# Fitting a nanobody to a DUF6673 helical surface

A glutamine stands out at this site, a polar side chain among leucines, isoleucines and a valine, with glutamates nearby. It belongs to the target, a DUF6673 domain-containing protein, whose helices face a nanobody binder.

Target sequence: MNIFDKEFAFSSLNANDIERLEQAKAKLEKAEEAERQRAQQTPNMSYAEGIRGQCRIVEAFVDDVLGEGSAAALGLDGNDLGKALTVMTELTRAANQEKQKFDPSLLAPQLNREQRRKAKRRRHHG

Starting nanobody: DVQLVESGGGLVQPGGSLRLSCAASESVFNSIFMAWYRQGPGEQRELVAVIDTYGVTSYADSVKGRFTISRDNAKNMVYLLMSNLRPEDTAVYYCNRAFREPWGQGTQVTVSS

Predicted starting complex, target first:
Amino acid sequence: MNIFDKEFAFSSLNANDIERLEQAKAKLEKAEEAERQRAQQTPNMSYAEGIRGQCRIVEAFVDDVLGEGSAAALGLDGNDLGKALTVMTELTRAANQEKQKFDPSLLAPQLNREQRRKAKRRRHHG
Amino acid sequence: DVQLVESGGGLVQPGGSLRLSCAASESVFNSIFMAWYRQGPGEQRELVAVIDTYGVTSYADSVKGRFTISRDNAKNMVYLLMSNLRPEDTAVYYCNRAFREPWGQGTQVTVSS
């Protein structure tokens, strides 16, 4: 997988890599909840402390998916949340592009009649 | 029970504008990172924009300078202001916590030629 002209040993068609990505997503969810609680319990938290807390979450996710040290290799230093979010956006885009090489018709979920009727009704309530 | 409702889609001419809205339950909106995704005809779902609790954003290159994500923490709302719309922006748009699969039905945006 290539991100900002750097090569990483990750494939959306590798089962171990996908399992690692799913585990990273679960850890991300727990880390987001913990950071929210920390912020609520720290009413005097500075903006800079908040930025660093969110950077740690993003950088840990990047390392969990791409391997230890990957966030640093991509130029993340714990202080630039805009750059961190840009890296996560590119990681998500690169992983999705690899999935497009797979034939989704073999794995596409088939809606039963009731599910199709519910999906159709929800579109009409827009 | 976690719910997301996207709205504001419609038919618009090229160069037009639309504002999408996402009403989220408190448990979903309490996530630090919120996002908009889209899926065009025959395409995979694409991450369009991300926003954190402080209003820091990131955009896909295809929409930079044209789309603006925002959030209203008091109302549990996320918005996507889309400007200078192009036919290739035609898609179903989904809101969710960032880096998760969308749950809603989405809202259809169609940019007519």
């Amino acid at each position: 997988m290539n991100i900002f002209d750097k090569e990483f040993a990750f494939s959306s068609l590798n089962a171990n890599d996908i399992e690692r990505l799913e585990q990273a997503k679960a850890k991300l969810e727990k880390a987001e909840e913990a950071e929210r609680q920390r912020a609520q319990q720290t009413p005097n938290m500075s903006y800079a402390e908040g930025i660093r807390g969110q950077c740690r979450i993003v950088e840990a996710f990047v390392d969990d998916v791409l391997g230890e040290g990957s966030a640093a290799a991509l130029g993340l230093d714990g202080n630039d949340l805009g750059k961190a979010l840009t890296v996560m956006t590119e990681l998500t885009r690169a992983a999705n592009q690899e999935k497009q090489k797979f034939d989704p018709s073999l794995l596409a979920p088939q809606l039963n009649r009731e599910q199709r009727r519910k999906a159709k009704r929800r579109r009409h309530h827009g | 029970d976690v719910q997301l409702v996207e709205s504001g889609g419609g038919l618009v001419q090229p160069g037009g504008s639309l504002r999408l809205s996402c009403a989220a339950s408190e448990s979903v909106f309490n996530s630090i990172f919120m996002a908009w995704y889209r899926q065009g005809p025959g395409e995979q779902r694409e991450l369009v924009a991300v926003i954190d609790t402080y209003g820091v954003t990131s955009y896909a290159d295809s929409v930079k300078g044209r789309f603006t994500i925002s959030r209203d923490n008091a109302k549990n709302m996320v918005y996507l202001l889309m400007s200078n719309l192009r036919p290739e922006d035609t898609a179903v748009y989904y809101c969710n916590r960032a880096f998760r699969e969308p749950w809603g039905q989405g809202t259809q945006v169609t940019v007519s030629s």

Every structure and binding verdict here comes from prediction, and none from experiment. Residues are numbered sequentially along each chain, without an antibody scheme. Edits are always to the binder, and each mutant is built on and compared with the best so far, called the working design.

## Mutant 1

Problem: Could you say whether Ile32His + Asp52Asn + Ser58Asp is favourable for binding?

Solution: No, it is predicted to be very unfavourable. Ile32 in CDR1 originally rests against target Glu32, Glu35 and Gln54. In CDR2, Asp52 meets target Gln54 and Leu81, and Ser58 hydrogen-bonds to target Thr89. The mutant cannot be placed reliably, so its contacts offer no explanation.

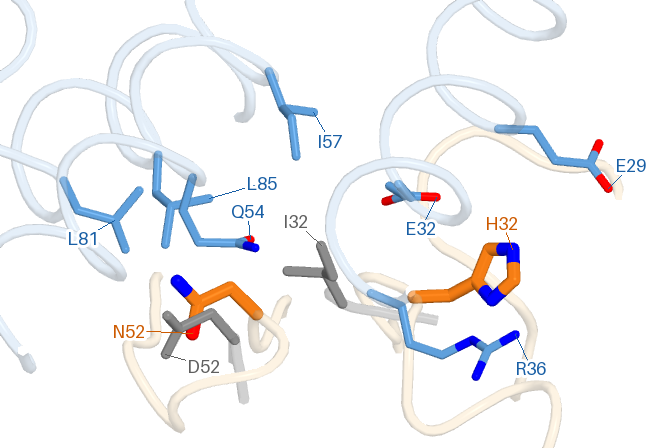
Ile32His + Asp52Asn near target Glu32, Gln54 and Leu81, with old side chains gray, new ones orange and target residues blue. These views use one predicted model apiece and draw its polar contacts as dashes; the text goes by what most predictions agree on, which may be fewer bonds.

## Mutant 2

Problem: Does Ser58Phe + Phe99Tyr do anything to binding?

Solution: Yes, it greatly weakens predicted binding. Phe58 gives up the hydrogen bond to target Thr89 and only grazes Thr86. In CDR3, residue 99 leaves the target's hydrophobic Leu28 and Met88 for polar Thr92 and Asn96. The binder shifts, perhaps to accommodate the added bulk, and its framework Arg45 loses a backbone hydrogen bond to target Asn96.

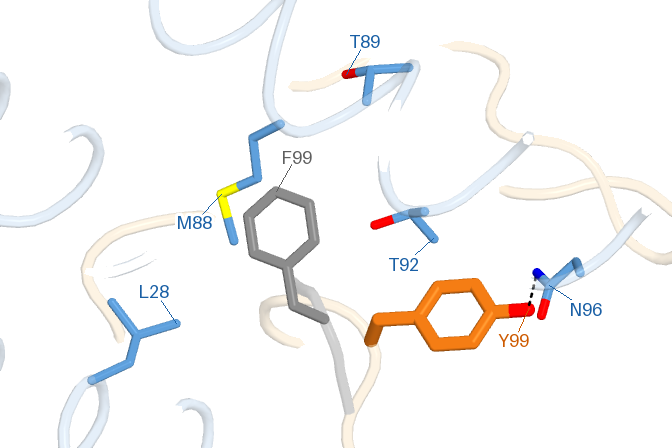
Phe99Tyr with target Leu28, Met88, Thr92 and Asn96.

## Mutant 3

Problem: Would Asn30Asp + Phe99Gln make a stronger or weaker candidate?

Solution: Much weaker, the prediction suggests. Residue 30 in CDR1 trades a backbone hydrogen bond to target Arg36 for a salt bridge. Gln99 abandons target Leu28 and Met88, instead touching Lys25 and hydrogen-bonding to Thr92. The new polar links may not repay the lost hydrophobic packing.

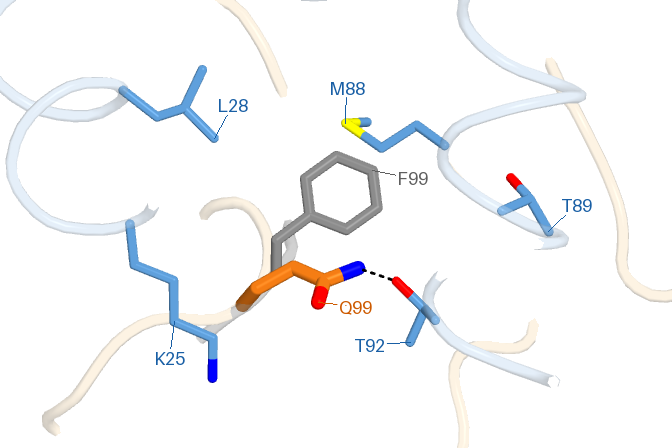
Phe99Gln with target Lys25, Leu28, Met88 and Thr92.

## Mutant 4

Problem: In which direction does Phe33Asn + Val56Leu push binding?

Solution: Sharply downward, as modelled. Phe33 in CDR1 normally lies against target Glu32, Val58 and Leu85, and Val56 in CDR2 against target Leu81 and Leu85. No dependable pose emerges for the mutant. A small amide is plausibly a poor substitute for the ring, though Leu56 may contribute.

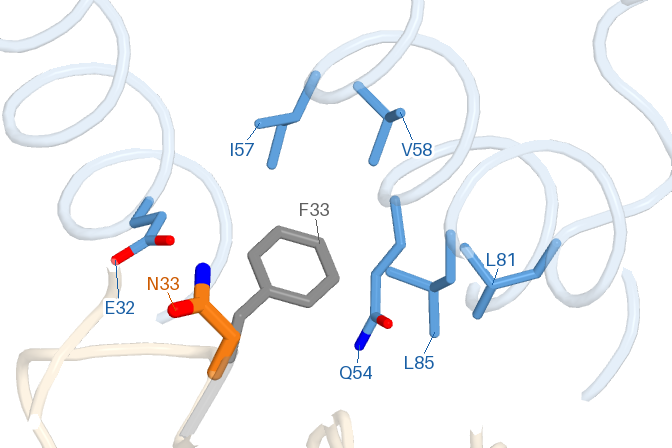
Phe33Asn, laid onto the earlier design's pose, with target Glu32, Val58 and Leu85.

## Mutant 5

Problem: Is Asn30Arg + Ser58Ala likely to gain or lose affinity?

Solution: It is expected to gain, and becomes the working design. Ala58 loses the hydrogen bond to target Thr89 but fits against Leu85 and Thr86, a spot that may suit a methyl group. Arg30 keeps contact with target Arg36 but loses the backbone hydrogen bond and brings like charges together. That makes alanine the easier explanation, although neither edit is tested alone.

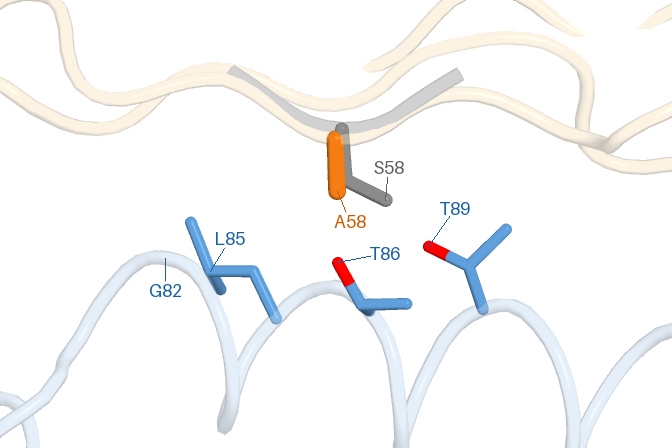
Ser58Ala with target Leu85, Thr86 and Thr89.

## Mutant 6

Problem: What happens to binding with Asp52Ser + Thr53Ser?

Solution: Predicted binding improves, and both edits are carried forward. Asp52 presses against target Gln54 and Leu81, whereas Ser52 hydrogen-bonds to Gln54. Ser53 preserves the threonine's bond to the same glutamine. Replacing a charge beside a leucine with a small, neutral hydrogen-bond partner probably helps.

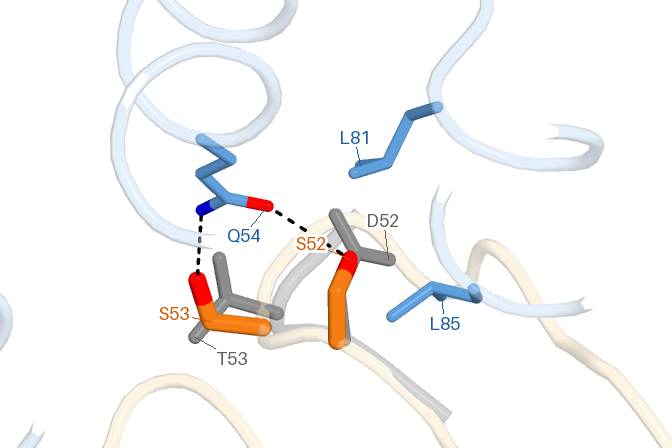
Asp52Ser + Thr53Ser with target Gln54, Leu81 and Leu85.

## Mutant 7

Problem: Is Arg30Asn + Val50Ala + Arg100Ser a favourable change?

Solution: No, it is predicted to be unfavourable. Asn30 recovers its backbone hydrogen bond to target Arg36, but shortening Val50 in CDR2 removes contact with target Leu85. In CDR3, Ser100 loses the salt bridge to target Glu32 and only brushes Glu29. Either truncation could be responsible.

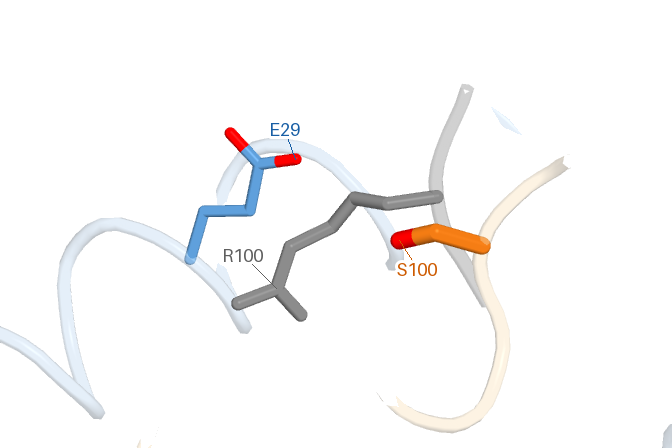
Arg100Ser beside target Glu29, with the old binder laid onto the new pose.

## Mutant 8

Problem: Does Tyr54Phe + Val56Ile + Thr57Ala affect binding at all?

Solution: Not really; it is computed to be neutral and is not kept. Phe54 in CDR2 covers target Tyr47, Gly50, Ile51 and Gln54 as the tyrosine does, suggesting the hydroxyl is dispensable. Ile56 retains target Leu81 but loses Leu85, and residue 57 stays marginal to the interface.

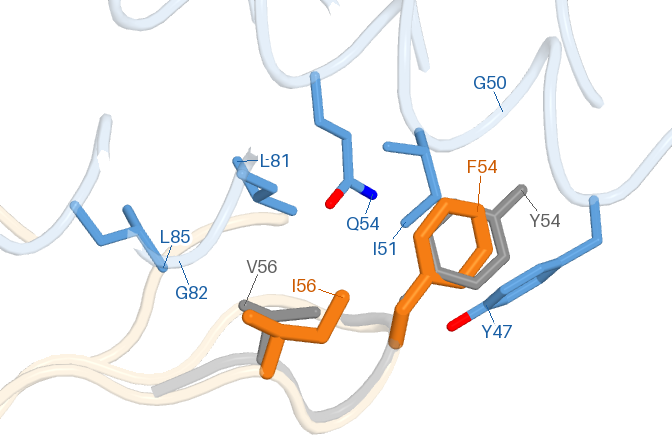
Tyr54Phe + Val56Ile with target Tyr47, Ile51, Gln54, Leu81 and Leu85.

## Mutant 9

Problem: Would Ser52Asp + Ala58Ser be a stronger or weaker candidate?

Solution: Far weaker, by prediction. Both edits restore starting residues. Asp52 forfeits the hydrogen bond to target Gln54 and again meets Leu81, while Ser58 swaps packing on target Thr86 for its old bond to Thr89. Binder Phe33 also loses target Ile57. At least one of Ser52 and Ala58 evidently matters.

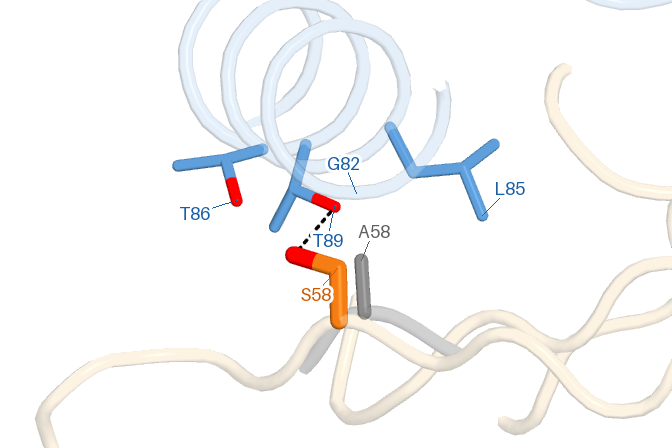
Ala58Ser with target Leu85, Thr86 and Thr89.

## Mutant 10

Problem: Which way does Arg30Leu + Ser31Leu move binding?

Solution: Nowhere; predicted binding stays put, as does the working design. Leu30 leans on target Arg36 without the like-charge pairing, while Leu31 loses the serine's hydrogen bond to target Glu32. These CDR1 positions may be tolerant, or a gain and a loss may cancel.

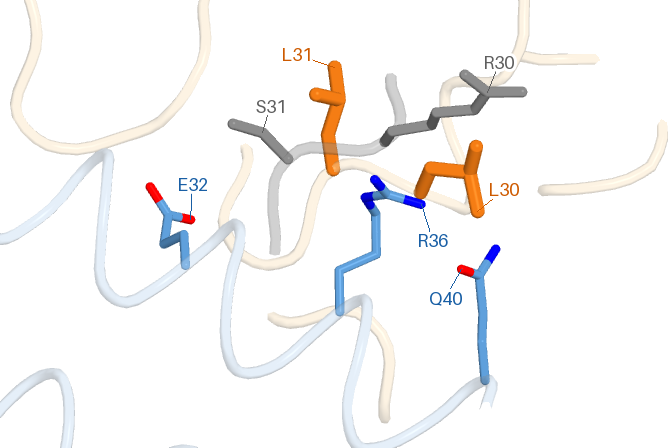
Arg30Leu + Ser31Leu with target Glu32 and Arg36.

## Mutant 11

Problem: Is Phe33Lys + Arg100Lys likely to gain or lose affinity?

Solution: It is predicted to lose a great deal. Lys33 forms a salt bridge with target Glu32 and a hydrogen bond to Gln54, but gives up the ring's contacts with Ile57 and Val58. Lys100 loses the bridge to target Glu32 and scarcely reaches Glu29. Putting a charge in the ring's hydrophobic seat is a likely cost.

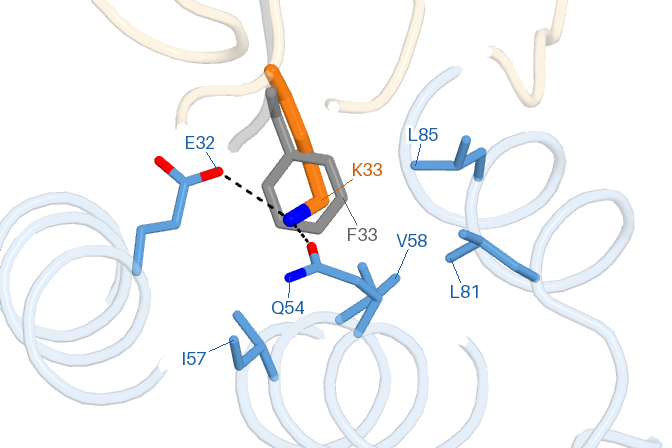
Phe33Lys with target Glu32, Gln54, Ile57, Val58 and Leu85.

## Mutant 12

Problem: What happens if we go with Ser53Thr + Tyr54Phe?

Solution: Predicted binding is roughly unchanged, and the working design stands. Thr53 still hydrogen-bonds to target Gln54, and Phe54 keeps the tyrosine's contacts. Since threonine serves here, the gain in mutant 6 more likely comes from Ser52.

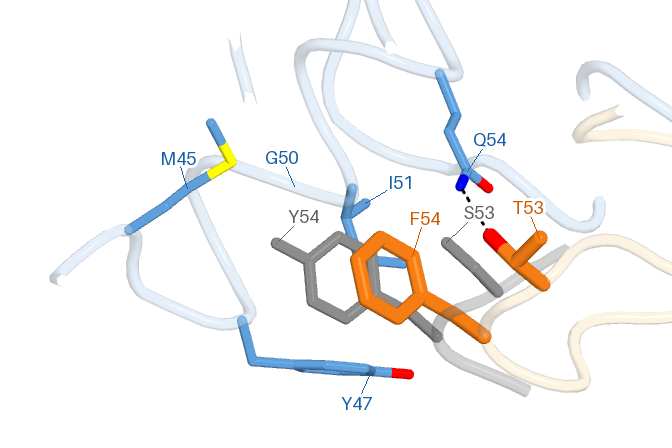
Ser53Thr + Tyr54Phe with target Tyr47, Gly50, Ile51 and Gln54.

## Mutant 13

Problem: Could you say whether Phe33Tyr + Ser53Arg favours binding?

Solution: No, it is strongly unfavourable in the model. Tyr33 keeps most of the ring's packing and adds a hydrogen bond to the backbone of target Gln54. Arg53 loses the serine's bond to that residue and hardly touches it. That loss, or a hydroxyl in hydrophobic surroundings, could explain the fall.

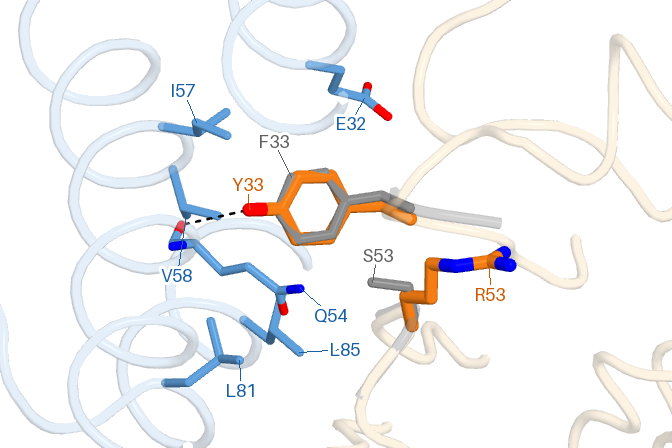
Phe33Tyr + Ser53Arg with target Gln54, Ile57, Val58 and Leu85.

## Mutant 14

Problem: Does Phe33Tyr + Val56Gly + Tyr59Leu do anything to binding?

Solution: Yes, it is expected to weaken it greatly. Tyr33 again bonds to the backbone of target Gln54. Gly56 has no side chain to cover target Leu81 and Leu85, and residue 59 in CDR2 only skims target Thr89 either way. Tyr33 is again suspect, but uncovering the leucines could be enough.

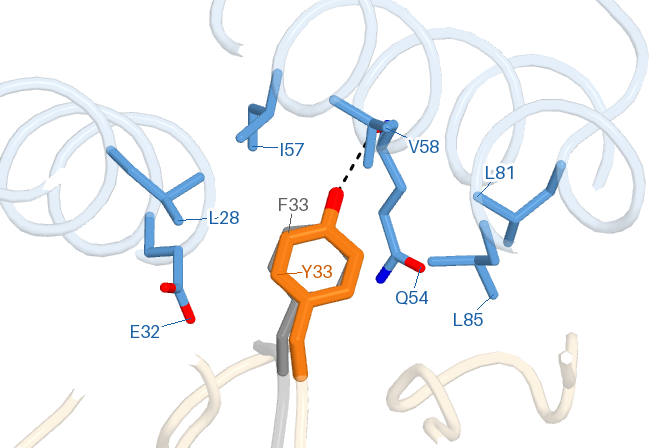
Phe33Tyr with target Glu32, Gln54, Ile57, Val58 and Leu85.

## Mutant 15

Problem: Would Ser52Leu + Tyr54Ser make a stronger or weaker candidate?

Solution: A much weaker one, according to the prediction. No trustworthy pose is found, so any reason is conjecture. A leucine side chain cannot replace Ser52's hydrogen bond to target Gln54, and serine may be too short to cover the target patch around Gly50.

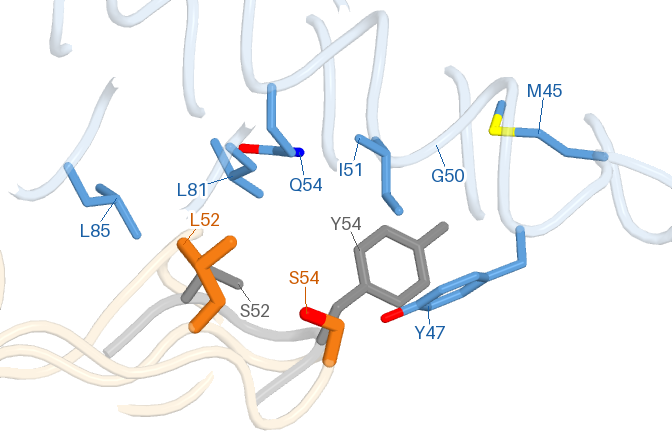
Ser52Leu + Tyr54Ser with target Tyr47, Gly50, Ile51, Gln54 and Leu81.

## Mutant 16

Problem: In which direction does Tyr54Arg + Arg100His push binding?

Solution: Neither way, as modelled, so the edits are dropped. Arg54 holds target Gly50 and Gln54 but releases Tyr47 and Ile51. His100 stays against target Glu29 without the salt bridge to Glu32. Neither the ring nor the bridge seems essential, which casts more suspicion on Val50Ala in mutant 7.

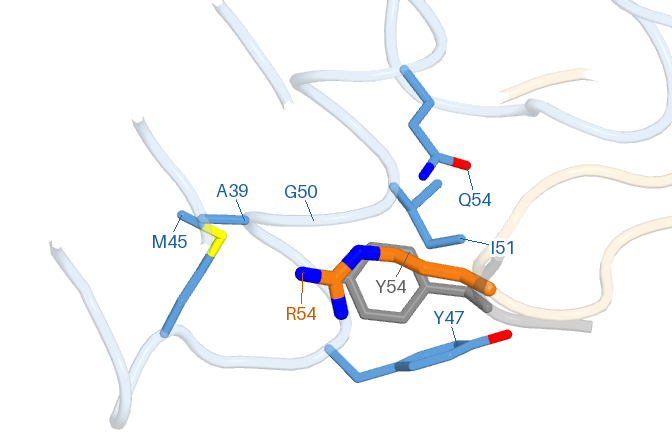
Tyr54Arg with target Tyr47, Gly50, Ile51 and Gln54.

## Mutant 17

Problem: Is Phe29Ala + Tyr54Leu + Ala98Tyr likely to gain or lose affinity?

Solution: It is predicted to gain, and becomes the working design. Residue 29 in CDR1 has no lasting target contact before or after, and Leu54 keeps the tyrosine's partners. In CDR3, Ala98 only grazes target Leu28, whereas Tyr98 nestles against Leu28, Phe61 and Met88 and hydrogen-bonds to Thr92 and the Met88 backbone. Binder Phe99 yields its Met88 contact. Tyr98 is the likeliest source of the gain, though it is not isolated.

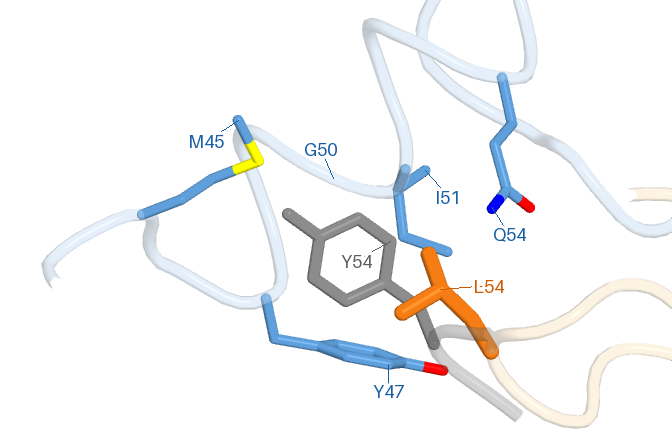
Tyr54Leu with target Tyr47, Gly50, Ile51 and Gln54.

## The final design

Mutant 17 is the best overall, with a confidently modelled interface and far better predicted binding than the start. It carries Phe29Ala + Asn30Arg + Asp52Ser + Thr53Ser + Tyr54Leu + Ser58Ala + Ala98Tyr.

Final sequence: DVQLVESGGGLVQPGGSLRLSCAASESVARSIFMAWYRQGPGEQRELVAVISSLGVTAYADSVKGRFTISRDNAKNMVYLLMSNLRPEDTAVYYCNRYFREPWGQGTQVTVSS

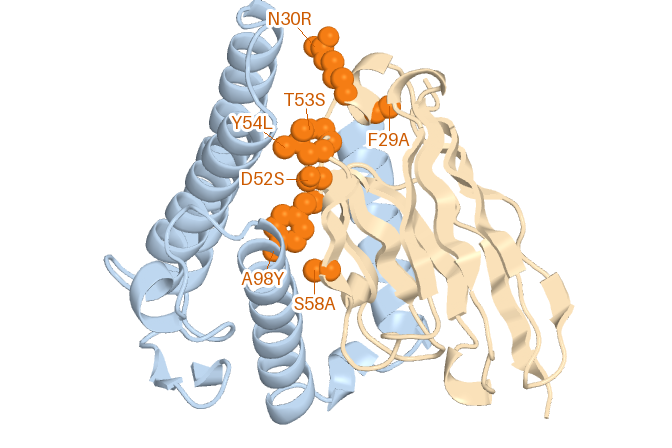
The whole final complex, with the target pale blue, the binder pale orange and side chains that differ from the start as orange spheres.

## What this target wants

The predictions favour hydrophobic cover of the target's helices, though every preference is inferred from combined edits. Binder Phe33 sits against target Ile57, Val58 and Leu85, while binder Val50, Val56 and a small Ala58 surround Leu85. In CDR3, Tyr98 and Phe99 provide rings against target Phe61, with Tyr98 also covering Leu28 and Met88.

Target Gln54 is best met by small hydroxyl side chains: serine at binder position 52, and serine or threonine at 53. Position 54 accepts tyrosine, phenylalanine, leucine or arginine, and positions 30, 31 and 100 also allow some variation.

The predictions argue against polar replacements for Phe33 or Phe99, charge or bulk at 52, 53 or 58, and trimming Val50 or Val56. A new salt bridge or hydrogen bond appears to be poor compensation for lost hydrophobic packing.